The target is the EfeO-type cupredoxin-like domain-containing protein from Tumebacillus.

Target sequence: MNYRRCRNWLLGATVVLFAAALTAPDYVRAETQTYTHTAHIAEKKAEPKQEFWIVTNEIKSAAKDGVPEMEVYRWDPGFLVVQRGKPVALHFYGVKGKSHPFEIQGLGIKGDVQKGKVTTVTFTPDQAGTFPVVCLTHPTINQNGPMIGYLRVED

Starting nanobody: QVQLVETGGGLVQAGGSLRLSCAASGNTFSKRANGWYRQAPGKQRELVAAIFPGGRTAYADSVQGRFTISRDNAKNAVYLQMNSLTPEDTAVYFCNALVRPEDNPGLLEDYWGQGTQVTVSS

Predicted starting complex, target first:
């Protein structure tokens, strides 16, 4: 189904009817007045998704006061809230770092986002809670991490 | 169903500026991610800048602070302002749109323009 295709046909106009409105409520409620409106509504029905764009980002600090230069990867944003029982799409866009194999722990979701590419995961969460989004190659500060975010699923 | 056309490329001296434009036909940009990518001879295509729904932006390290991506939803257009250009910015620049098809909402499809050449002379 292609709901980006919109078919506009007509504007409903109120027809002037005289006294003989015995069953006027029935046919006045008929499709003629809302014909174009109904078509537009039907084409927009598949929009209510929880859709988020997450970039791979980094924080760099210069060497200072005996502390070496550091580079730490992060998910941006690092915290997301979604509703249980409704579809979610997360688009991971690779901006910083070569690749980021990841898990959303507790939801059984795995992926890998590579620089310059997008990895999309879709799911409908069926349990409430807070689920870590973890990059598997950046778990500690000595490995340019911890690269961890959180997906909160609410009732 | 989305067609993208880049304009604004050309030859410029190092230190100069260019503004690239990407006009779209078909769908609007307001609910989609858009990007600029570039490909220099012998190199892989690389991300330069992206703009997301809601207006948040991201940049490759090599262009941060010099390039600015923007979008005009009323004109259905995306722009890349390029300042302080160096010969290393020489490449074909491609406009990109990421569109989610109705028949497979778990998938994003890439749409690409034909590209516009940017040449920065020393």
């Amino acid at each position: 189904m292609n709901y980006r295709r919109c078919r506009n046909w007509l504007l409903g106009a109120t027809v002037v009817l005289f006294a003989a409105a015995l069953t006027a409520p029935d046919y006045v409620r008929a499709e003629t007045q809302t014909y174009t409106h109904t078509a537009h509504i039907a084409e927009k029905k598949a929009e209510p998704k929880q859709e988020f764009w997450i970039v791979t980002n980094e924080i760099k600090s210069a060497a200072k006061d005996g502390v070496p230069e550091m580079e730490v990867y992060r998910w941006d944003p690092g915290f997301l809230v979604v509703q249980r029982g409704k579809p979610v799409a997360l688009h991971f866009y690779g901006v910083k770092g070569k690749s980021h194999p990841f898990e959303i722990q507790g939801l059984g979701i795995k992926g890998d986002v590579q620089k310059g590419k997008v990895t999309t995961v879709t799911f409908t969460p069926d349990q409430a809670g807070t689920f870590p989004v973890v990059c598997l190659t950046h778990p500690t500060i000595n490995q340019n991490g911890p690269m961890i975010g959180y997906l909160r699923v609410e009732d | 169903q989305v067609q993208l056309v880049e304009t604004g490329g050309g030859l410029v001296q190092a230190g100069g500026s260019l503004r690239l434009s990407c006009a779209a036909s078909g769908n609007t940009f307001s609910k989609r991610a858009n990007g600029w990518y570039r490909q220099a001879p012998g190199k892989q295509r690389e991300l330069v800048a992206a703009i997301f729904p809601g207006g948040r932006t991201a940049y490759a390290d090599s262009v941060q602070g010099r390039f600015t991506i923007s979008r005009d939803n009323a004109k259905n257009a995306v722009y890349l302002q390029m300042n302080s250009l160096t010969p290393e910015d020489t490449a074909v620049y491609f406009c990109n749109a990421l569109v989610r098809p109705e028949d497979n909402p778990g998938l994003l499809e890439d749409y690409w323009g034909q590209g516009t050449q940017v040449t920065v002379s020393s």

All structures and binding effects described here are predicted by computation, and none has been measured.

The first mutant is E109→D + D110→E, which swaps neighbouring acidic residues in the nanobody's CDR3. Neither has a lasting contact with the target. The modelled interaction gets stronger, and this mutant becomes the current lead. The new side chains find no stable partner either, although the binder shifts on the target. Since the charge is unchanged, side-chain length may be affecting how the loop sits, but the contacts offer no explanation and neither edit can be credited alone.

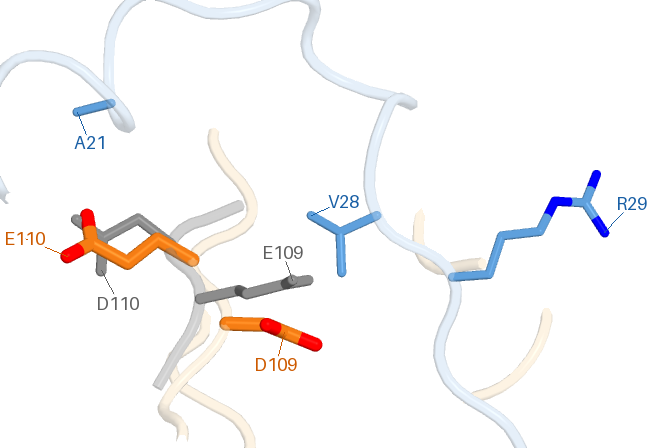
E109→D + D110→E near target A21, V28 and R29, with the old binder laid onto the new pose, old side chains in gray, new ones in orange and target residues in blue. The close-ups each come from a single predicted structure, whose polar contacts are dashed; the text counts only contacts that most of the models share.

F52→Y adds a hydroxyl to a CDR2 ring that lies against target W53, V55 and Y93. The mutant is far inferior to the current lead by the score and is dropped. It has no reliable docked position, so there are no new contacts to read. A plausible reason is that this largely nonpolar patch offers the hydroxyl too little room or no hydrogen-bond partner.

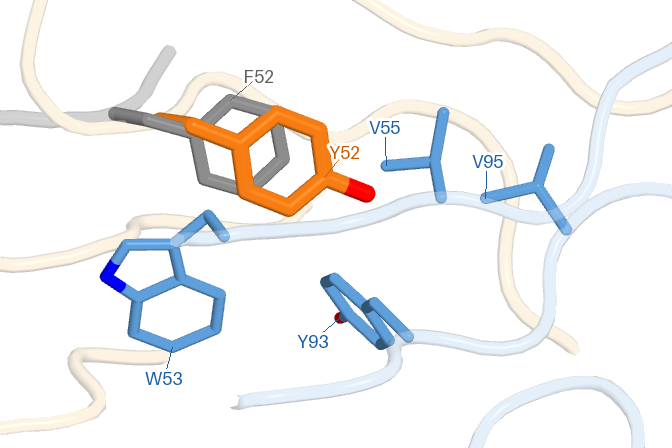
F52→Y with target W53, V55, Y93 and V95.

D103→I replaces a CDR3 aspartate that has no regular partner on the target with a branched hydrophobic residue. The modelled interface improves, and the edit joins the current lead. I103 makes no persistent contact itself, but the pose adjusts and binder L98 now reaches target V118. The benefit is probably indirect, perhaps through a change in the loop's shape or charge.

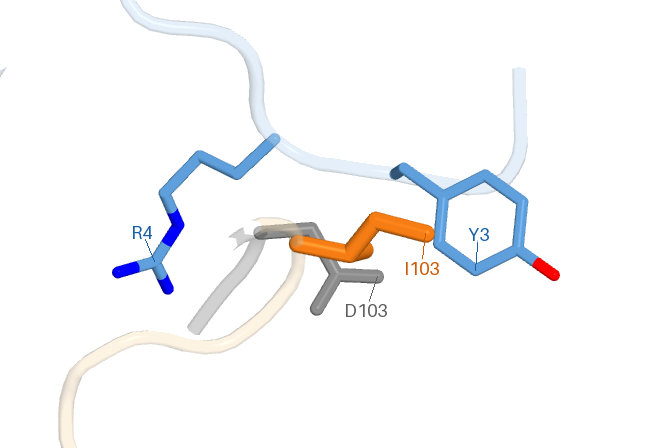
D103→I near target Y3 and R4, with the old binder superposed on the new pose.

L98→Q puts an amide in place of the CDR3 leucine that nestles against target W53, Y93 and V118. The modelled interaction gets weaker, so leucine stays. Glutamine still meets W53 and V118 but loses Y93, and in the shifted pose binder L108 parts from target V118. A polar tip is likely a poorer match for these aromatic and aliphatic surfaces than leucine's methyl groups.

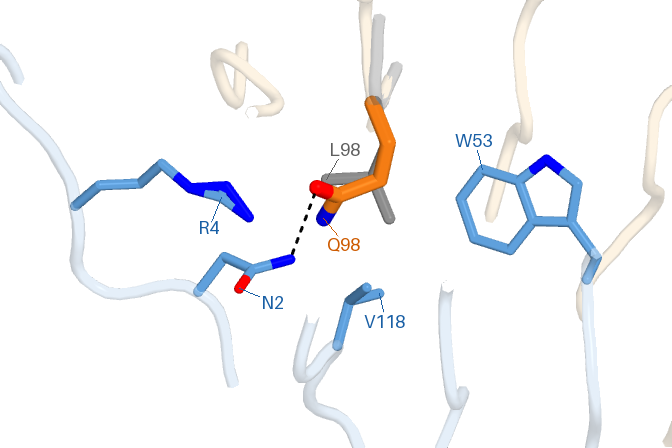
L98→Q with target N2, R4, W53 and V118, the old binder overlaid on the new pose.

F52→N + P53→D changes adjacent CDR2 residues. The phenylalanine covers target W53, V55 and Y93, and the proline also leans on that tryptophan. By the score, the pair is far inferior to the current lead and is discarded. The mutant cannot be placed on the target with confidence. Trading nonpolar rings for small polar side chains presumably strips away hydrophobic packing, though each edit's share is unknown.

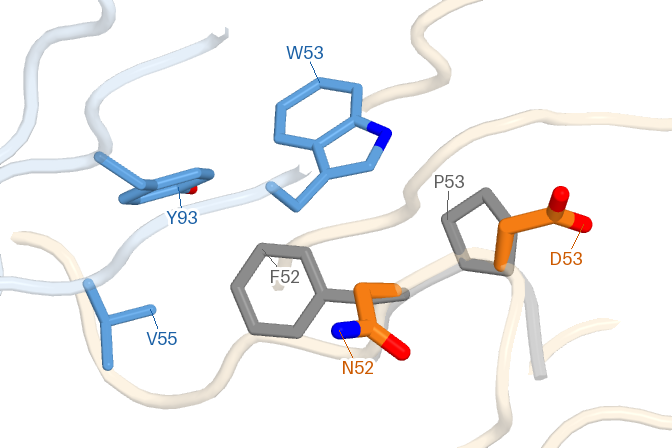
F52→N + P53→D laid onto the earlier design's pose, with target W53, V55 and Y93.

R56→G removes the side chain of a CDR2 arginine that forms a salt bridge with target D76 and a hydrogen bond to its backbone. The modelled interface deteriorates sharply, and the arginine is retained. Glycine holds nothing on the target, the binder moves, and its L98 comes off target Y93. The lost link to D76 is the likeliest cause, possibly compounded by a more flexible backbone.

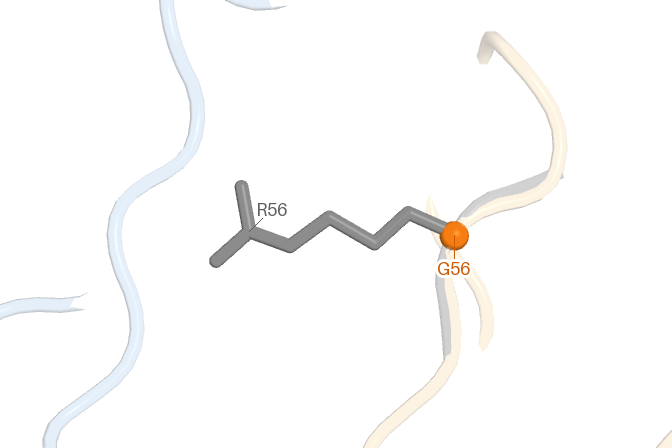
R56→G with the old binder laid onto the new pose and no target residue near enough to draw.

L98→P returns to the leucine that contacts target W53, Y93 and V118. The modelled interaction is much weaker, and the current lead stands. No trustworthy pose emerges. Proline lacks leucine's reach, restricts the backbone and has no amide hydrogen to donate, so it may disturb both the packing and the base of CDR3.

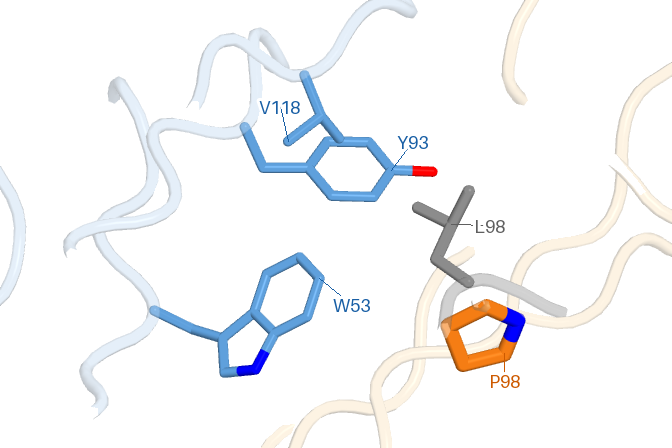
L98→P placed on the earlier design's pose, beside target W53, Y93 and V118.

L108→Y introduces an aromatic ring where a CDR3 leucine rests on target W53, H91 and V118. This mutant is far inferior by the score and is set aside. Tyrosine keeps those neighbours and even adds a hydrogen bond to target H91, but the pose shifts and binder L98 loses target Y93. The larger ring may fit only by displacing the surrounding interface, a cost that an added hydrogen bond need not repay.

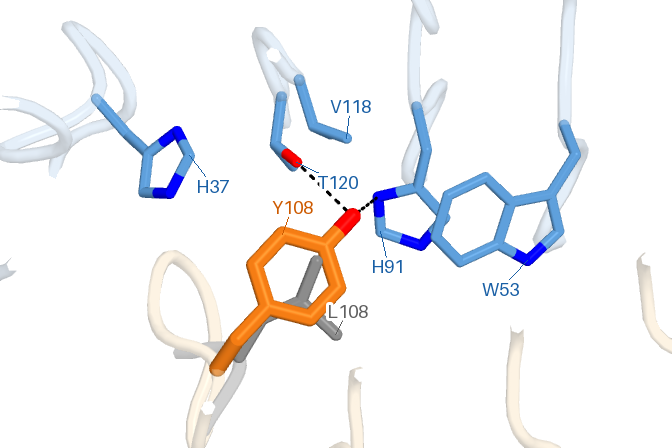
L108→Y among target H37, W53, H91, V118 and T120, with the old binder aligned to the new pose.

R100→K keeps the positive charge of a CDR3 arginine that forms salt bridges with target E47 and E51. The modelled interface deteriorates, and the edit is not kept. Lysine lies against E51 and still pairs with it, but the bridge to E47 goes, and binder L108 slips off target V118 as the pose moves. In this version of the loop, lysine may be unable to support the same arrangement as arginine's broader head.

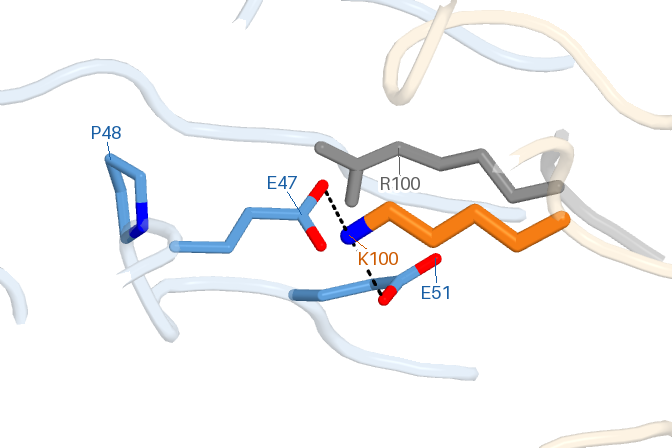
R100→K with target E47, P48 and E51, the old binder superposed on the new pose.

R56→S puts a short hydroxyl side chain where arginine grips the carboxylate and backbone of target D76. The modelled interaction gets much weaker, leaving the current lead in place. Serine has no lasting contact, and the nanobody adopts a different pose. Since serine and glycine both fare badly, the missing reach and charge of arginine are a better explanation than glycine's flexibility.

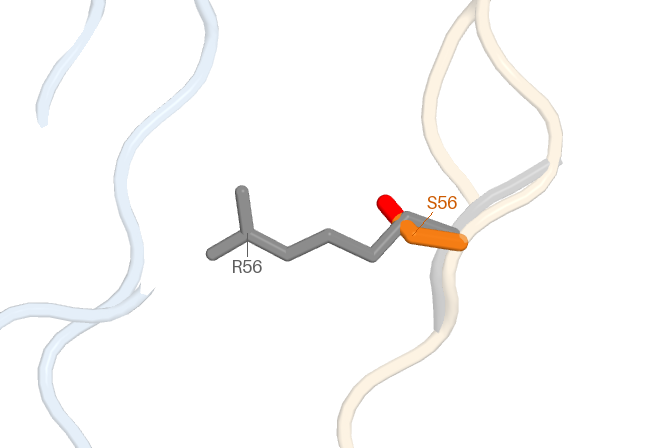
R56→S with the old binder overlaid on the new pose and no target residue within drawing distance.

Y59→H + R100→N alters a CDR2 tyrosine that only grazes target V95 and K96, together with the arginine that bridges to target E47 and E51. The mutant is about level by the score, so the current lead is kept. Histidine remains just as peripheral, while asparagine hydrogen-bonds to E51. The pose shifts, binder L98 loses target Y93 and V118, and binder L108 also loses V118.

The contacts do not explain why these losses cost so little, and one edit could be offsetting the other. Still, a charge at binder position 100 appears dispensable in this combination, and the loss of L98's contact with target Y93 is unlikely to explain the earlier setbacks by itself.

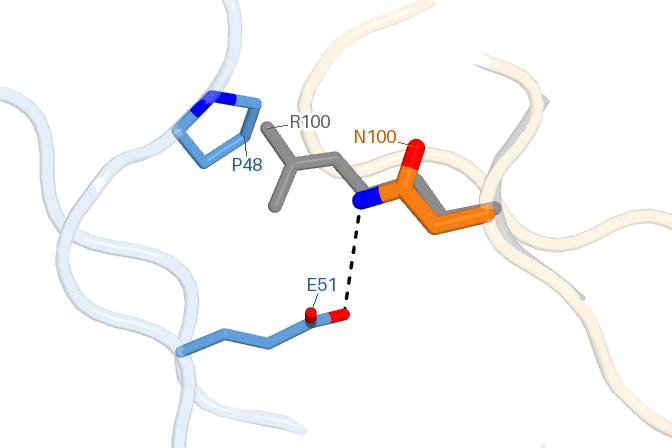
R100→N beside target P48 and E51, with the old binder laid onto the new pose.

F52→Y + I103→P combines a change to the ring that covers target W53, V55 and Y93 with a proline at a CDR3 position lacking stable contacts. The modelled interface deteriorates greatly, and neither edit is carried forward. Here the tyrosine can be placed: it keeps W53 and V55 but loses Y93, while binder Y59 gains a backbone hydrogen bond to target K96. Given its earlier result alone, F52→Y is the likely culprit, though the proline may contribute.

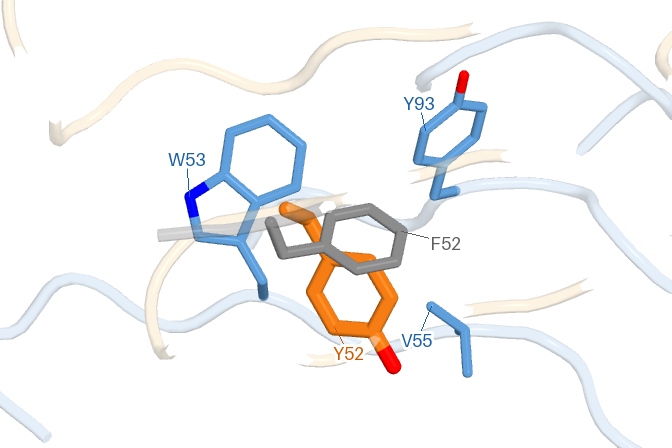
F52→Y against target W53, V55 and Y93.

L98→I exchanges the leucine on target W53, Y93 and V118 for its isomer. The result is far inferior by the score, and leucine again stays. Isoleucine only brushes those residues, and binder L108 loses target W53 in the shifted pose. Taken with glutamine and proline, this suggests that the site selects for leucine's shape as well as its hydrophobicity. Branching next to the backbone leaves less bulk at the tip, where the target lies.

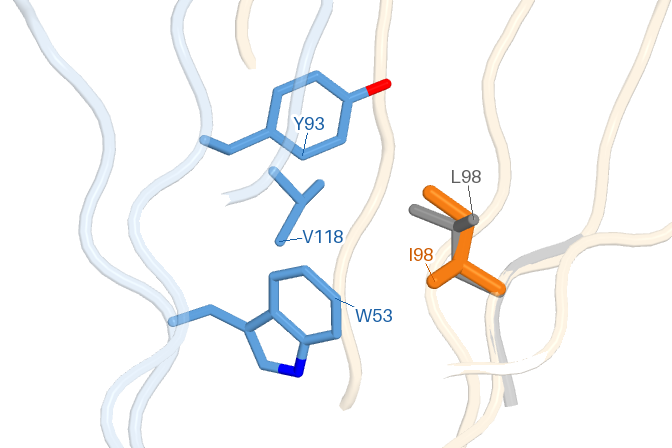
L98→I with target W53, Y93 and V118, the old binder aligned to the new pose.

K31→I removes a charge from a CDR1 position with no consistent hold on the target. The modelled interaction is essentially unchanged, and the edit is not adopted. Isoleucine finds no steady partner either. As the pose adjusts, binder R32 gains a salt bridge to target E51 and binder R100 settles against target E47, while binder L108 leaves target V118. These changes may roughly cancel.

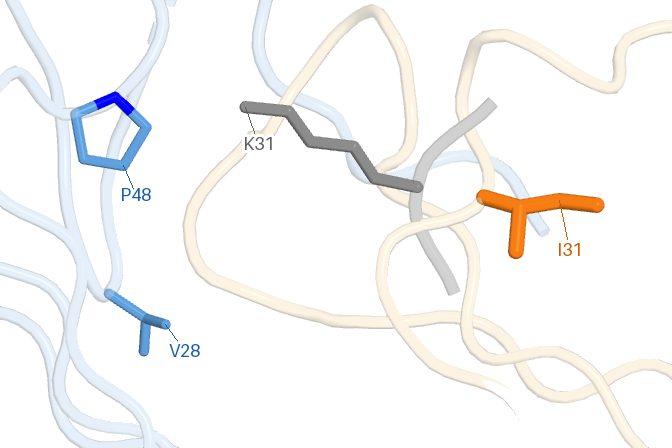
K31→I near target V28 and P48.

P101→S replaces a CDR3 proline that makes no sustained contact with the target. The modelled interaction gets stronger, and this mutant takes over as the current lead. Serine does not engage the target, but the binder shifts and its Y59 gains a backbone hydrogen bond to target K96. Releasing proline's constraint may let the loop, and with it the whole nanobody, seat more comfortably.

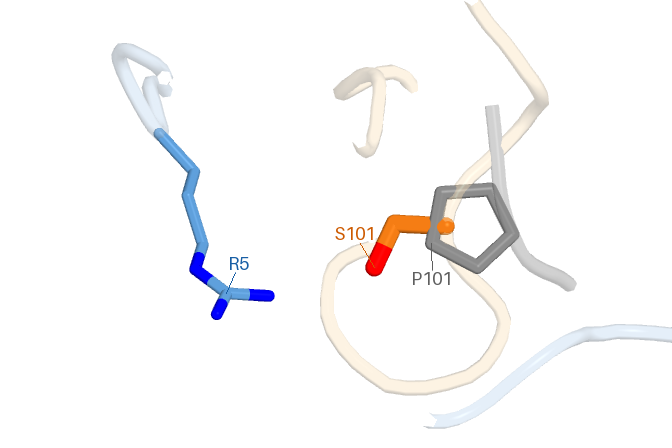
P101→S near target R5, with the old binder superposed on the new pose.

R100→K is now made next to S101, in a loop where the arginine pairs only with target E51. The modelled interface holds about steady, and arginine remains. With a shift in pose, lysine bridges to both E47 and E51 of the target. Its earlier penalty therefore seems to depend on the surrounding loop, and gaining the bridge to E47 brings no evident reward.

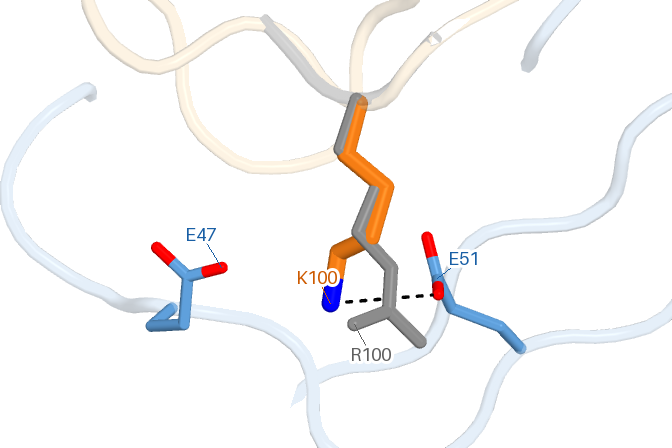
R100→K with target E47 and E51, the old binder overlaid on the new pose.

E110→Q neutralises a CDR3 glutamate that has no stable target partner. The mutant is comparable to the current lead by the score and does not replace it. The pose moves, but glutamine is no more engaged than glutamate, suggesting that the charge here matters little.

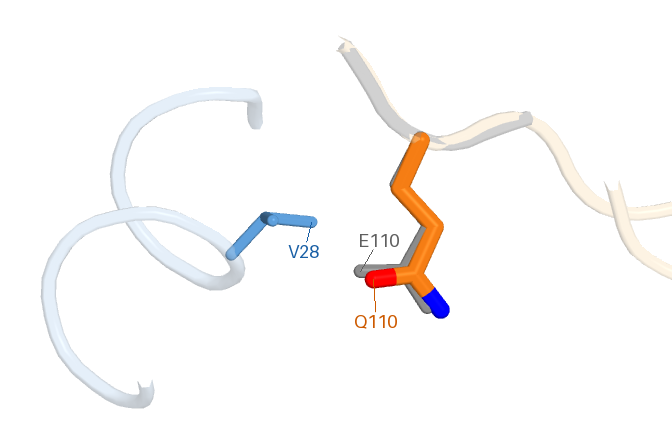
E110→Q near target V28, with the old binder laid onto the new pose.

The best design overall carries P101→S + D103→I + E109→D + D110→E. It is far superior to the starting nanobody by the score, and its interface is predicted with confidence.

Final sequence: QVQLVETGGGLVQAGGSLRLSCAASGNTFSKRANGWYRQAPGKQRELVAAIFPGGRTAYADSVQGRFTISRDNAKNAVYLQMNSLTPEDTAVYFCNALVRSEINPGLLDEYWGQGTQVTVSS

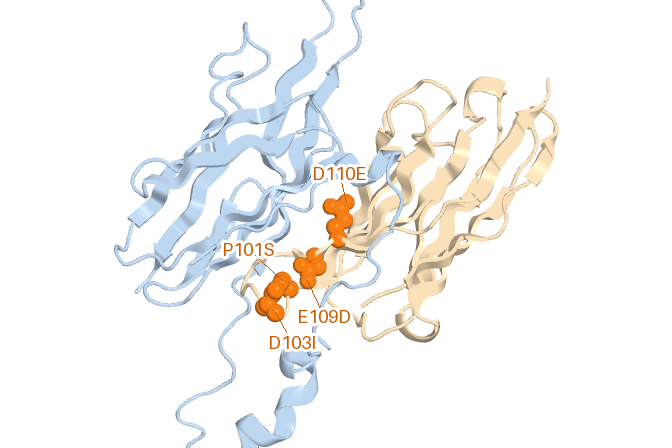
The whole final complex, with the target in pale blue, the binder in pale orange and the side chains that differ from the start as orange spheres.

The predictions favor a binder that covers the target's strand surface around W53 and Y93, extending to V55, H91 and V118, with closely fitted nonpolar side chains. On the nanobody, that means phenylalanine at 52 and leucines at 98 and 108. They also favor arginine at 56, long enough and suitably charged to hold target D76. Binder position 100 looks more forgiving: every residue tried there reaches target E51 through a polar group, and none beats arginine.

Other binder residues support the modelled interface, though their preferences are not tested individually. A33 and P53 sit against the target's W53, while L47, A50 and A58 cover the region of its Y93 and V95. Binder Y37 hydrogen-bonds to target Y93 and the backbone of G116, and binder D61 pairs with target K60 and K96.

The predictions argue against added polarity at binder positions 52 and 98, altered branching or proline at 98, a bulky ring at 108, and a short side chain at 56. Even conservative-looking edits can be costly in this core. Every predicted gain comes from CDR3 positions without a steady target contact, so the favored approach is to preserve the residues that grip the target and vary the nearby loop residues that may help position them.